Minibinder mutations against the Klebsiella pneumoniae Lac repressor

The target is the Lac operon transcriptional repressor of Klebsiella pneumoniae.

Target sequence: MHSLNIARSTTVFGDWSAASGWQKTFELLHLQPRISAIVVANDQMALGVLSALAQLNRSGSRAVSVTGYDDTADSLYFQPPLTTVAQDFDLLGKRAVERLIALMAAPQLRIRELLPTRLIVRQSAWPVAAAEDRQQTLAQLKALVEKL

Starting binder: SDRDVAKIKSKSNPRLDALKKGVKTYLKKSGIKFHIEDFPHGLKVKVPNNTYLIIPLPGGELVVLSIDDDDLDLLDEDFLFDFDFDDFDFDDD

Predicted complex (target, then binder):
């Protein structure tokens, strides 16, 4: 049973700050030095992750793909520019209230609605210029990020 | 899928703050008297005579449901551990 437990030890917890993303990157690489990708719960922690990876000189065959979530205004200007997921929280709030109001009129109604997210592809999780694998890589990244 | 993937998560979720801001904006526009509380998976919205849950799920899904006042005590930590979002099975077909 020991091999499956090792896979679970690769999850670490930050506090949404860039500083925690930075520190947790060193922890992850200590636990699992062959990590090829880090999926980060938000863009600010991903900033810290990118900074740590740059300090560790992880490039080329040793590069680590990084994805975030939120698509904050600054994420385009990260180094490299951050691949992330955009969700329209204003629209999400609007739809939530519209559905709440619908429940007031029809209390037996159960509401589950899909609002689209968008994978915003930049440079932090794109394999080096391998155009022939681009479609497969995008599908893998979208599926991975959508499970967060 | 075959990659060595790690995750950096957080026990707190400031993404709920962005959702709460949007919900507050549109509740105010609707003129509904409300109070909002966080819980680990979403927002609890109290209005006169009713309480609702707003639960953002992975993949951009949104669940909105009503709960009774008697069910409010069931939202403690033990209930949330037993609350399987897959058991919220809204048939697609």
């Amino acid at each position: 049973m020991h091999s499956l437990n090792i896979a679970r030890s690769t999850t670490v917890f930050g506090d949404w700050s860039a500083a925690s993303g930075w520190q947790k990157t060193f922890e992850l690489l200590h636990l699992q030095p062959r990590i090829s990708a880090i999926v980060v719960a938000n863009d600010q922690m991903a900033l810290g992750v990118l900074s740590a990876l740059a300090q560790l000189n992880r490039s080329g065959s040793r590069a680590v793909s990084v994805t975030g979530y939120d698509d904050t205004a600054d994420s385009l200007y990260f180094q490299p520019p951050l691949t992330t997921v955009a969700q329209d929280f204003d629209l999400l709030g609007k739809r939530a209230v519209e559905r709440l109001i619908a429940l007031m009129a029809a209390p037996q109604l159960r509401i589950r609605e899909l609002l689209p997210t968008r994978l915003i592809v930049r440079q932090s999780a794109w394999p080096v210029a391998a155009a022939e694998d681009r479609q497969q890589t995008l599908a893998q990244l979208k599926a991975l990020v959508e499970k967060l | 899928s075959d990659r060595d993937v790690a995750k950096i998560k957080s026990k707190s979720n400031p993404r709920l703050d962005a959702l709460k801001k949007g919900v507050k904006t549109y509740l105010k526009k609707s003129g509904i008297k409300f109070h909002i509380e966080d819980f680990p998976h979403g927002l609890k919205v109290k209005v006169p005579n009713n309480t609702y849950l707003i639960i953002p799920l992975p993949g951009g899904e949104l669940v909105v449901l009503s709960i009774d006042d008697d069910d409010l005590d069931l939202l403690d930590e033990d209930f949330l551990f037993d609350f399987d979002f897959d058991d919220f099975d809204f048939d697609d077909d």

None of these binders has been made or assayed, so every structure and binding effect here is a computed prediction.

Trial 1. We begin with Y26L and L62E, and the predicted loss is large. In the starting binder, Tyr26 hydrogen-bonds to target Asp90 and lies against Lys94 and Val97, while Leu62 nestles among target Leu92, Arg95, Ala96 and Leu115. The mutant cannot be placed reliably, so we can only infer the cause: leucine cannot make that hydrogen bond, and glutamate brings charge to a largely oily patch. We keep the starting design.

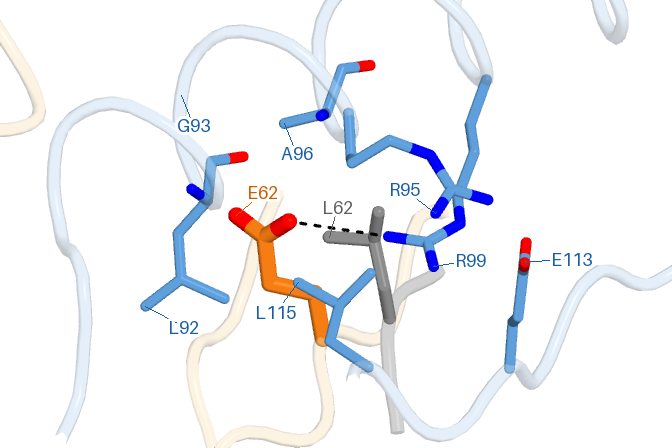
L62E is shown near target Leu92, Arg95, Ala96 and Leu115, with the old side chain gray, the new one orange and target residues blue. Only one of the repeated predictions is pictured each time, with dashes for its possible hydrogen bonds; a bond that most other predictions lack is treated as absent in the text.

Trial 2. N13Y with Y26H is predicted to improve binding. Binder Asn13 rests on target Trp16, which the new tyrosine only grazes. His26, in the binder's first helix, preserves the hydrogen bond to target Asp90 and adds contact with Gly93. A smaller polar ring may sit better against this target helix, though neither mutation is tested alone. Both are carried forward.

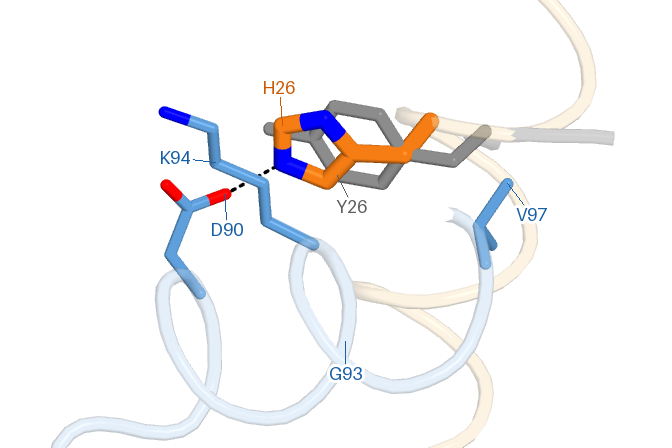
Y26H is shown with target Asp90, Gly93, Lys94 and Val97.

Trial 3. A6G, R15L, V23F and L65M together leave predicted affinity about level. Binder Gly6 keeps its backbone pairing but gives up contact with target Leu28 and Ile35, and Leu15 loses arginine's contacts with target Ala41, Tyr69, Asp70 and Phe89. Meanwhile, binder Phe23 settles against target Ala96 and Val97, and Met65 stays on target Arg110. Gains may offset losses; nothing is adopted.

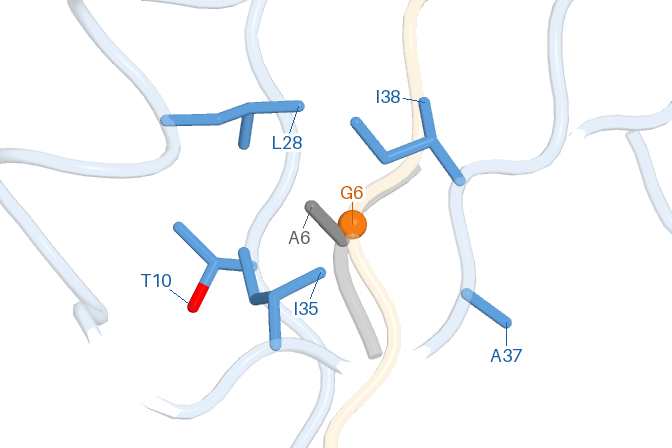
A6G is shown near target Leu28, Ile35 and Ala37.

Trial 4. L62I and V63E, neighbors on the binder's fifth strand, bring a predicted gain. Ile62 still meets target Leu92 and Ala96, but loses Arg95 and the backbone bond to Glu113. Glu63 lacks valine's contact with target Arg112 and finds no lasting partner. The contacts don't explain the gain, although a negative charge could suit the nearby arginine. This becomes the best design so far.

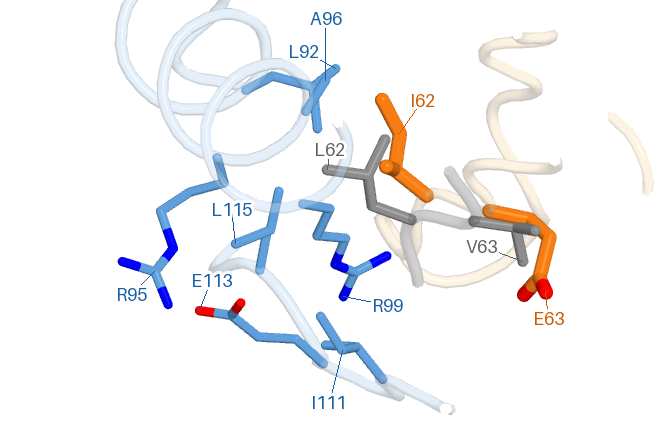
L62I and V63E are shown with target residues including Leu92, Ala96 and Glu113.

Trial 5. K7N plus Y52W is expected to reduce affinity. In the binder's first strand, Asn7 gains a hydrogen bond to target Ser9 but loses lysine's contact with Leu148. Binder Trp52 covers target Leu100, Leu103 and Met104, as tyrosine does, and also reaches Pro107. Shortening one side chain or enlarging the other could be responsible, and we keep neither.

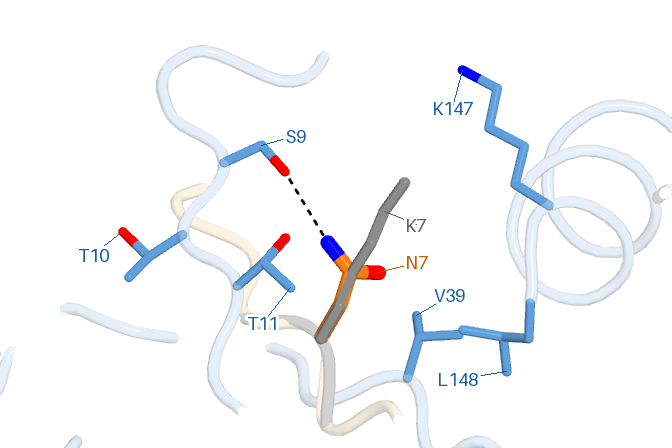
K7N is shown near target Ser9, Thr11 and Leu148.

Trial 6. With S10P and Y13W, we get a predicted loss. Binder Pro10 still touches target Trp16 but cannot supply serine's hydrogen bond, while Trp13 only brushes that residue. Binder Arg15 also lets go of target Ala41, Tyr69 and Asp70. Proline may constrain this binder loop awkwardly, but its effect isn't isolated. The pair is set aside.

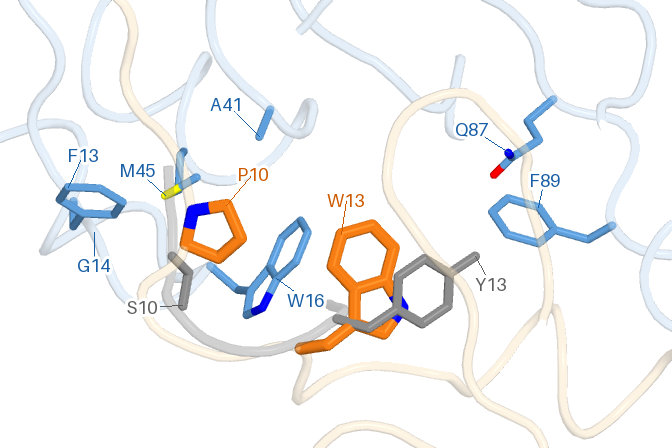
S10P and Y13W are shown around target Trp16, Gln87 and Phe89.

Trial 7. R3A, A6L, P14V and D92E produce no clear change in predicted binding. Binder Leu6 extends alanine's contacts to target Thr10, Val12 and Ile38, so there seems to be room here. However, binder Ala3 loses a hydrogen bond to target Ser36, and Val14 leaves target Trp16. Binder position 92 stays out of contact. We keep the trial 4 design.

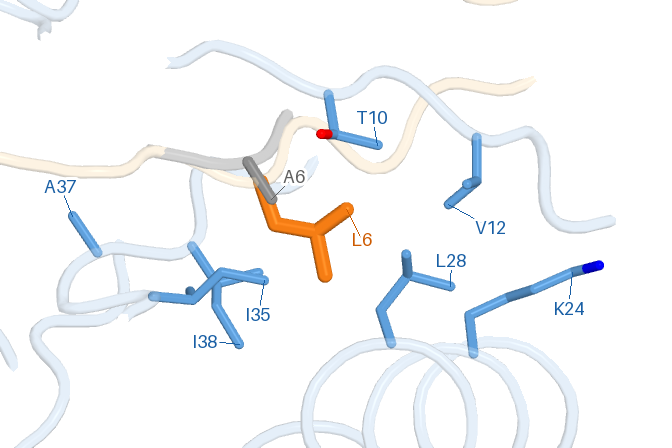
A6L is shown among target Thr10, Val12, Leu28, Ile35 and Ile38.

Trial 8. D4E, Y52E, G59R and D92A are predicted to impair binding severely. Binder Glu4 gains a salt bridge to target Arg8, Arg59 trades glycine's backbone bond with target Glu146 for one with Gln87, and Ala92 remains uninvolved. Binder Glu52 abandons target Leu100, Leu103 and Met104. Replacing a ring with a charge beside that hydrophobic patch is a likely culprit. All are dropped.

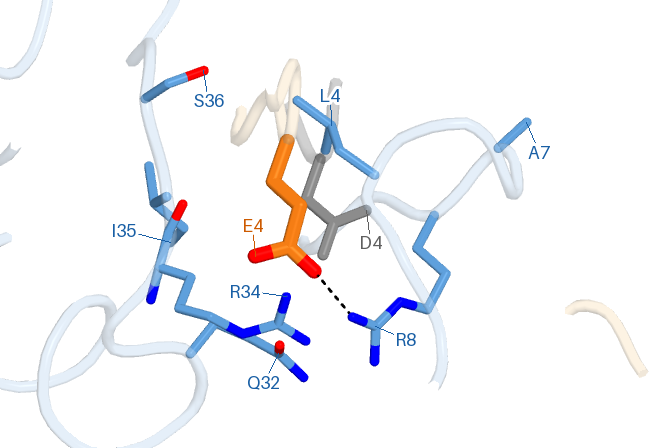
D4E is shown with target Arg8, Arg34, Ile35 and Ser36.

Trial 9. K9L with R15I is expected to reduce affinity. Binder Leu9 reproduces lysine's contacts with target Thr11, Phe13 and Leu148. Ile15 retains target Phe89 but loses the Asp70 salt bridge, along with Ala41 and Tyr69. Since trial 3 tolerates losing that arginine, the cause may lie elsewhere, perhaps in the backbone pairing lost at binder Arg3 and Val5. Neither mutation stays.

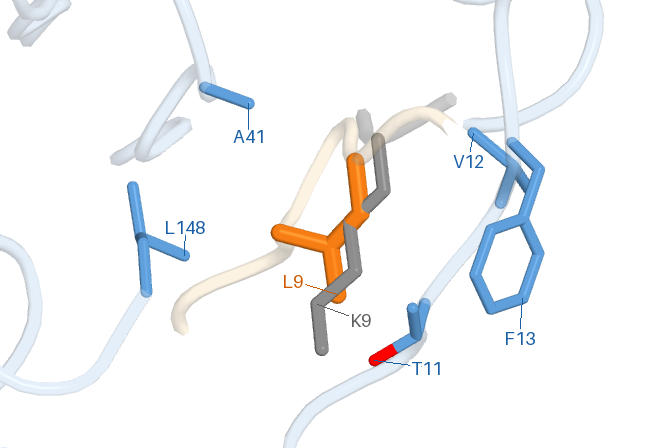
K9L is shown beside target Thr11, Phe13 and Leu148.

Trial 10. For Y52F and D91F, predicted affinity holds roughly steady. Binder Phe52 covers the same target Leu100, Leu103 and Met104, suggesting that tyrosine's hydroxyl is dispensable. Position 91, in the binder's tail, makes no lasting contact either way. The best design so far stands.

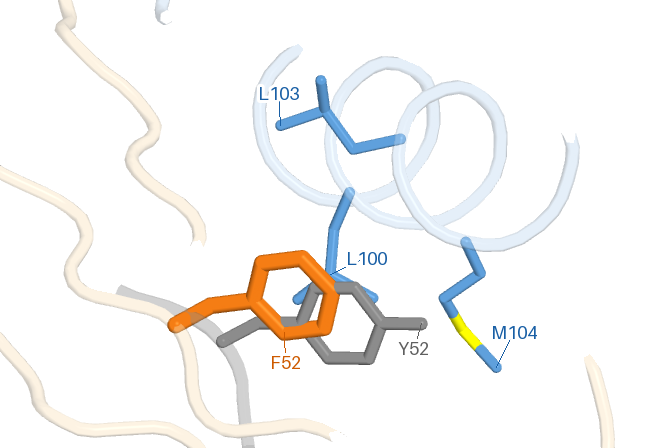
Y52F is shown with target Leu100, Leu103 and Met104.

Trial 11. L19Q and S30R, both in the binder's first helix, are predicted to be about neutral. Gln19 keeps target Leu92 and adds Phe89, while Arg30 forms a salt bridge with target Glu98 and leans on Ile101. Elsewhere, binder Ser10 and Ser12 lose hydrogen bonds to target Trp16, possibly canceling any benefit. We adopt neither.

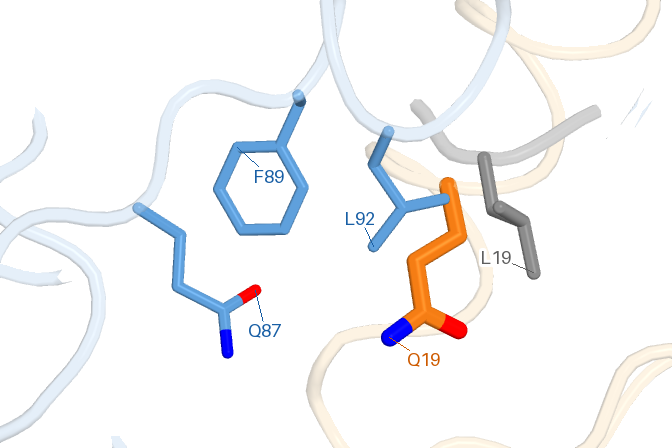
L19Q is shown near target Gln87, Phe89 and Leu92.

Trial 12. K7Y, G22S, E61T and I62L are expected to enhance affinity. Binder Tyr7 keeps lysine's contacts, adds target Val39 and Lys147, and hydrogen-bonds to the backbone of Leu144. Where glycine hardly touches, binder Ser22 hydrogen-bonds to the target backbone at Phe89, Asp90 and Gly93. Binder Thr61 shifts from target Glu113 and Leu114 to Arg112, and the restored Leu62 regains target Arg95, Leu115 and the Glu113 backbone bond. Closer packing and new hydrogen bonds plausibly share the credit, even as binder Arg15 loses its salt bridge. All four go forward.

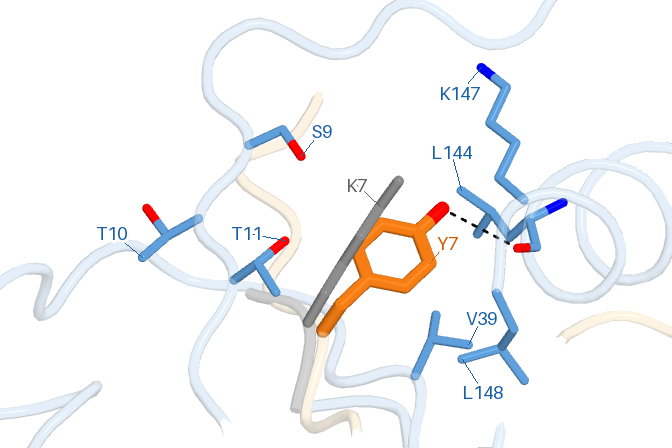
K7Y is shown with target Thr11, Val39, Leu144, Lys147 and Leu148.

Trial 13. L27F and F83Q make little difference to predicted binding. Phe27, in the binder's first helix, keeps target Val97 and extends to Leu100, so this surface appears to accept a larger hydrophobic group. Binder position 83 only skims target Arg112 before and after. We stay with the trial 12 design.

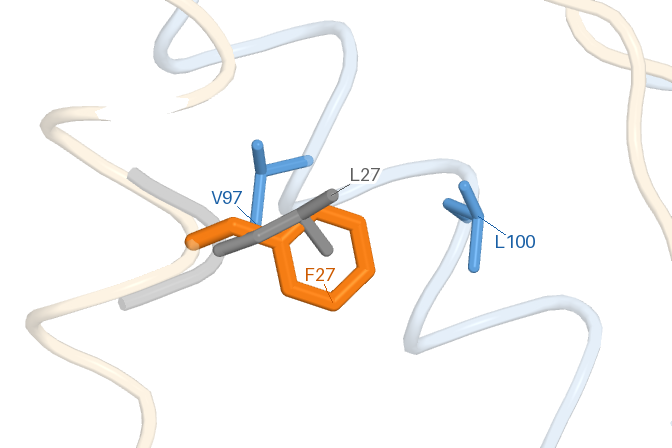
L27F is shown beside target Val97 and Leu100.

Trial 14. V23L combined with Y52E gives a large predicted loss. Binder Leu23 rests on target Gly93, which valine only grazes. Binder Glu52 scarcely reaches target Leu100 and loses Leu103 and Met104. Y52E is shared with trial 8, which strengthens the inference that this patch needs hydrophobic cover. Both mutations are discarded.

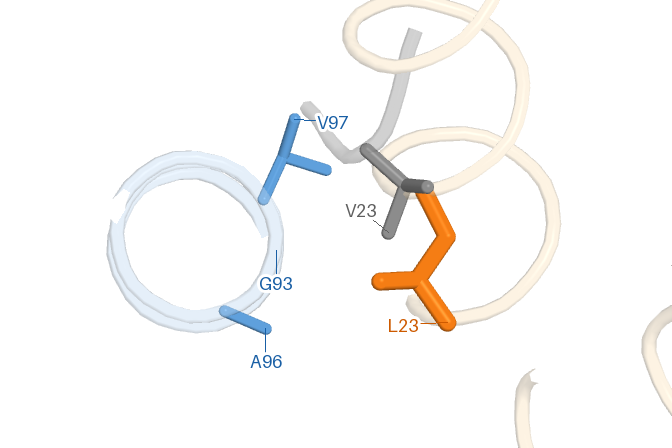
V23L is shown near target Gly93, Ala96 and Val97.

Trial 15. R3D and F83A leave predicted affinity essentially unchanged. Binder Asp3 exchanges contacts with target Asn5, Ala7 and Trp126 for a backbone bond to Gln32, and binder Val5 loses its strand pairing. Binder Ala83 gives up only faint contacts. The start of the binder chain seems able to rearrange at little cost. Neither change is retained.

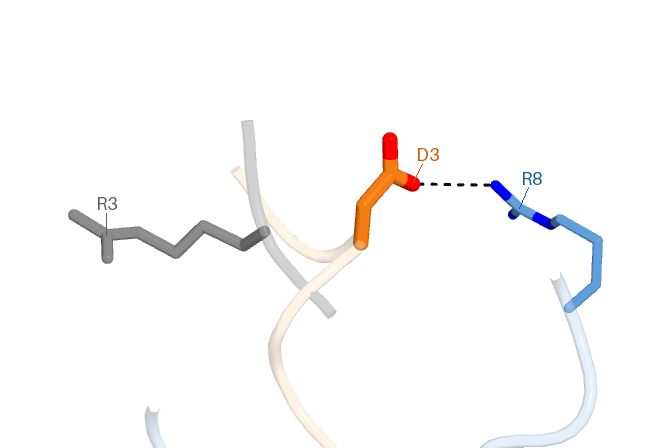
R3D is shown near target Arg8, with the old binder overlaid on the new pose.

Trial 16. With A18K and L65M, we see no appreciable predicted gain or loss. Binder Lys18 touches target Phe89 just as alanine does, and Met65 adds target Leu109 to the existing Arg110 contact. The extra length apparently offers little, so both are left behind.

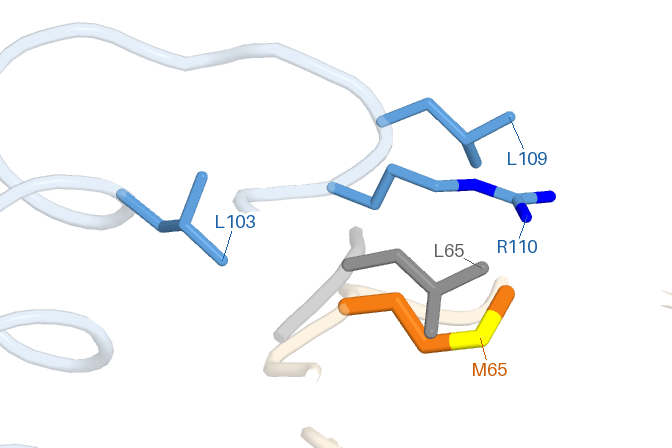
L65M is shown with target Leu103, Leu109 and Arg110.

Trial 17. F90A and D93N are also about neutral for predicted binding. Both lie in the binder's acidic tail, and neither position holds onto the target before or after, which probably explains the indifference. The best design so far is unchanged.

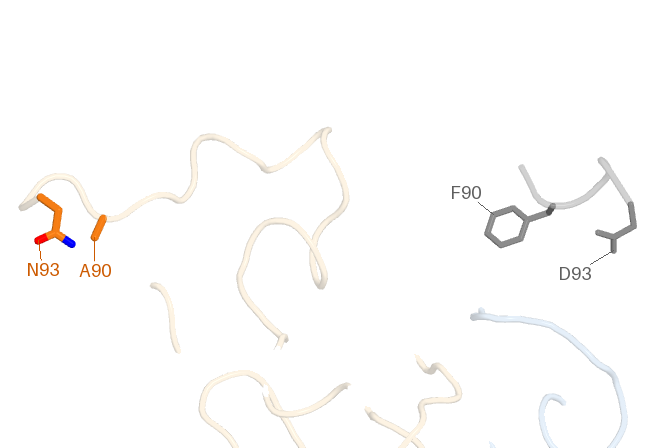
F90A and D93N are shown with the old binder overlaid on the new pose and no target residue close enough to draw.

Trial 18. Y52I and L62Y are predicted to impair binding. Binder Ile52 keeps target Leu100 and Leu103 but no longer reaches Met104. Binder Tyr62 retains leucine's contacts and adds a hydrogen bond to target Glu113, yet binder Glu63, Val64 and Ser66 lose contacts farther along the strand. Incomplete cover at 52 or crowding at 62 could be the cause. Neither is kept.

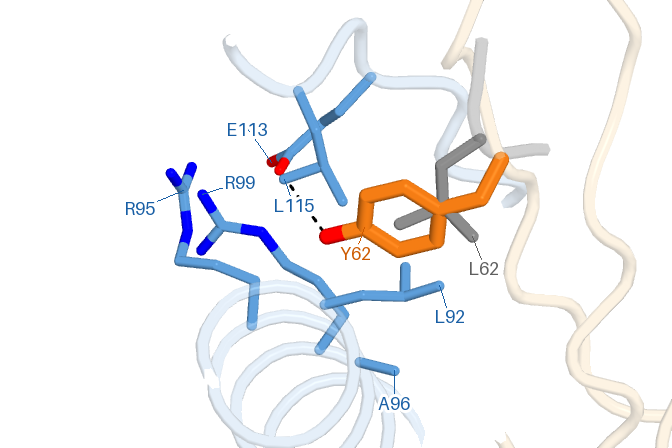
L62Y is shown among target Leu92, Arg95, Ala96, Glu113 and Leu115.

The overall best is the trial 12 design, carrying K7Y, N13Y, G22S, Y26H, E61T and V63E. It has a confidently modelled interface and a large predicted gain over the start.

Final binder: SDRDVAYIKSKSYPRLDALKKSVKTHLKKSGIKFHIEDFPHGLKVKVPNNTYLIIPLPGGTLEVLSIDDDDLDLLDEDFLFDFDFDDFDFDDD

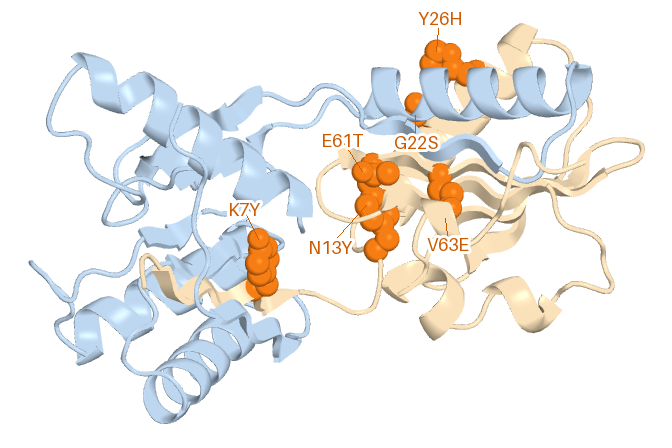
The final complex is shown with the target pale blue, the binder pale orange and side chains that differ from the start as orange spheres.

So what does this target want? The predictions favor a binder that pairs backbone to backbone with its strands, through binder positions 3 to 9 and the stretch from 60 to 66. In the first segment, the best design places hydrophobic Ile8 against target Val12, Leu28, Ile38 and Met45, and aromatic Tyr7 near target Leu144 and Leu148. In the second, Leu62 and Val64 supply aliphatic packing, while Glu63 forms salt bridges with target Arg110 and Arg112.

Along the target helix from Phe89 to Met104, the predictions favor a small hydrogen-bonding serine at binder position 22, histidine at 26 facing target Asp90, and tyrosine or phenylalanine at 52 covering target Leu100, Leu103 and Met104. These preferences are inferred from combined mutations.

Above all, the predictions argue against glutamate at binder position 52. Tryptophan or isoleucine there, glutamate or tyrosine at 62, leucine at 26 and proline at 10 also appear only in designs with predicted losses. Changes to the binder's tail seem to offer little.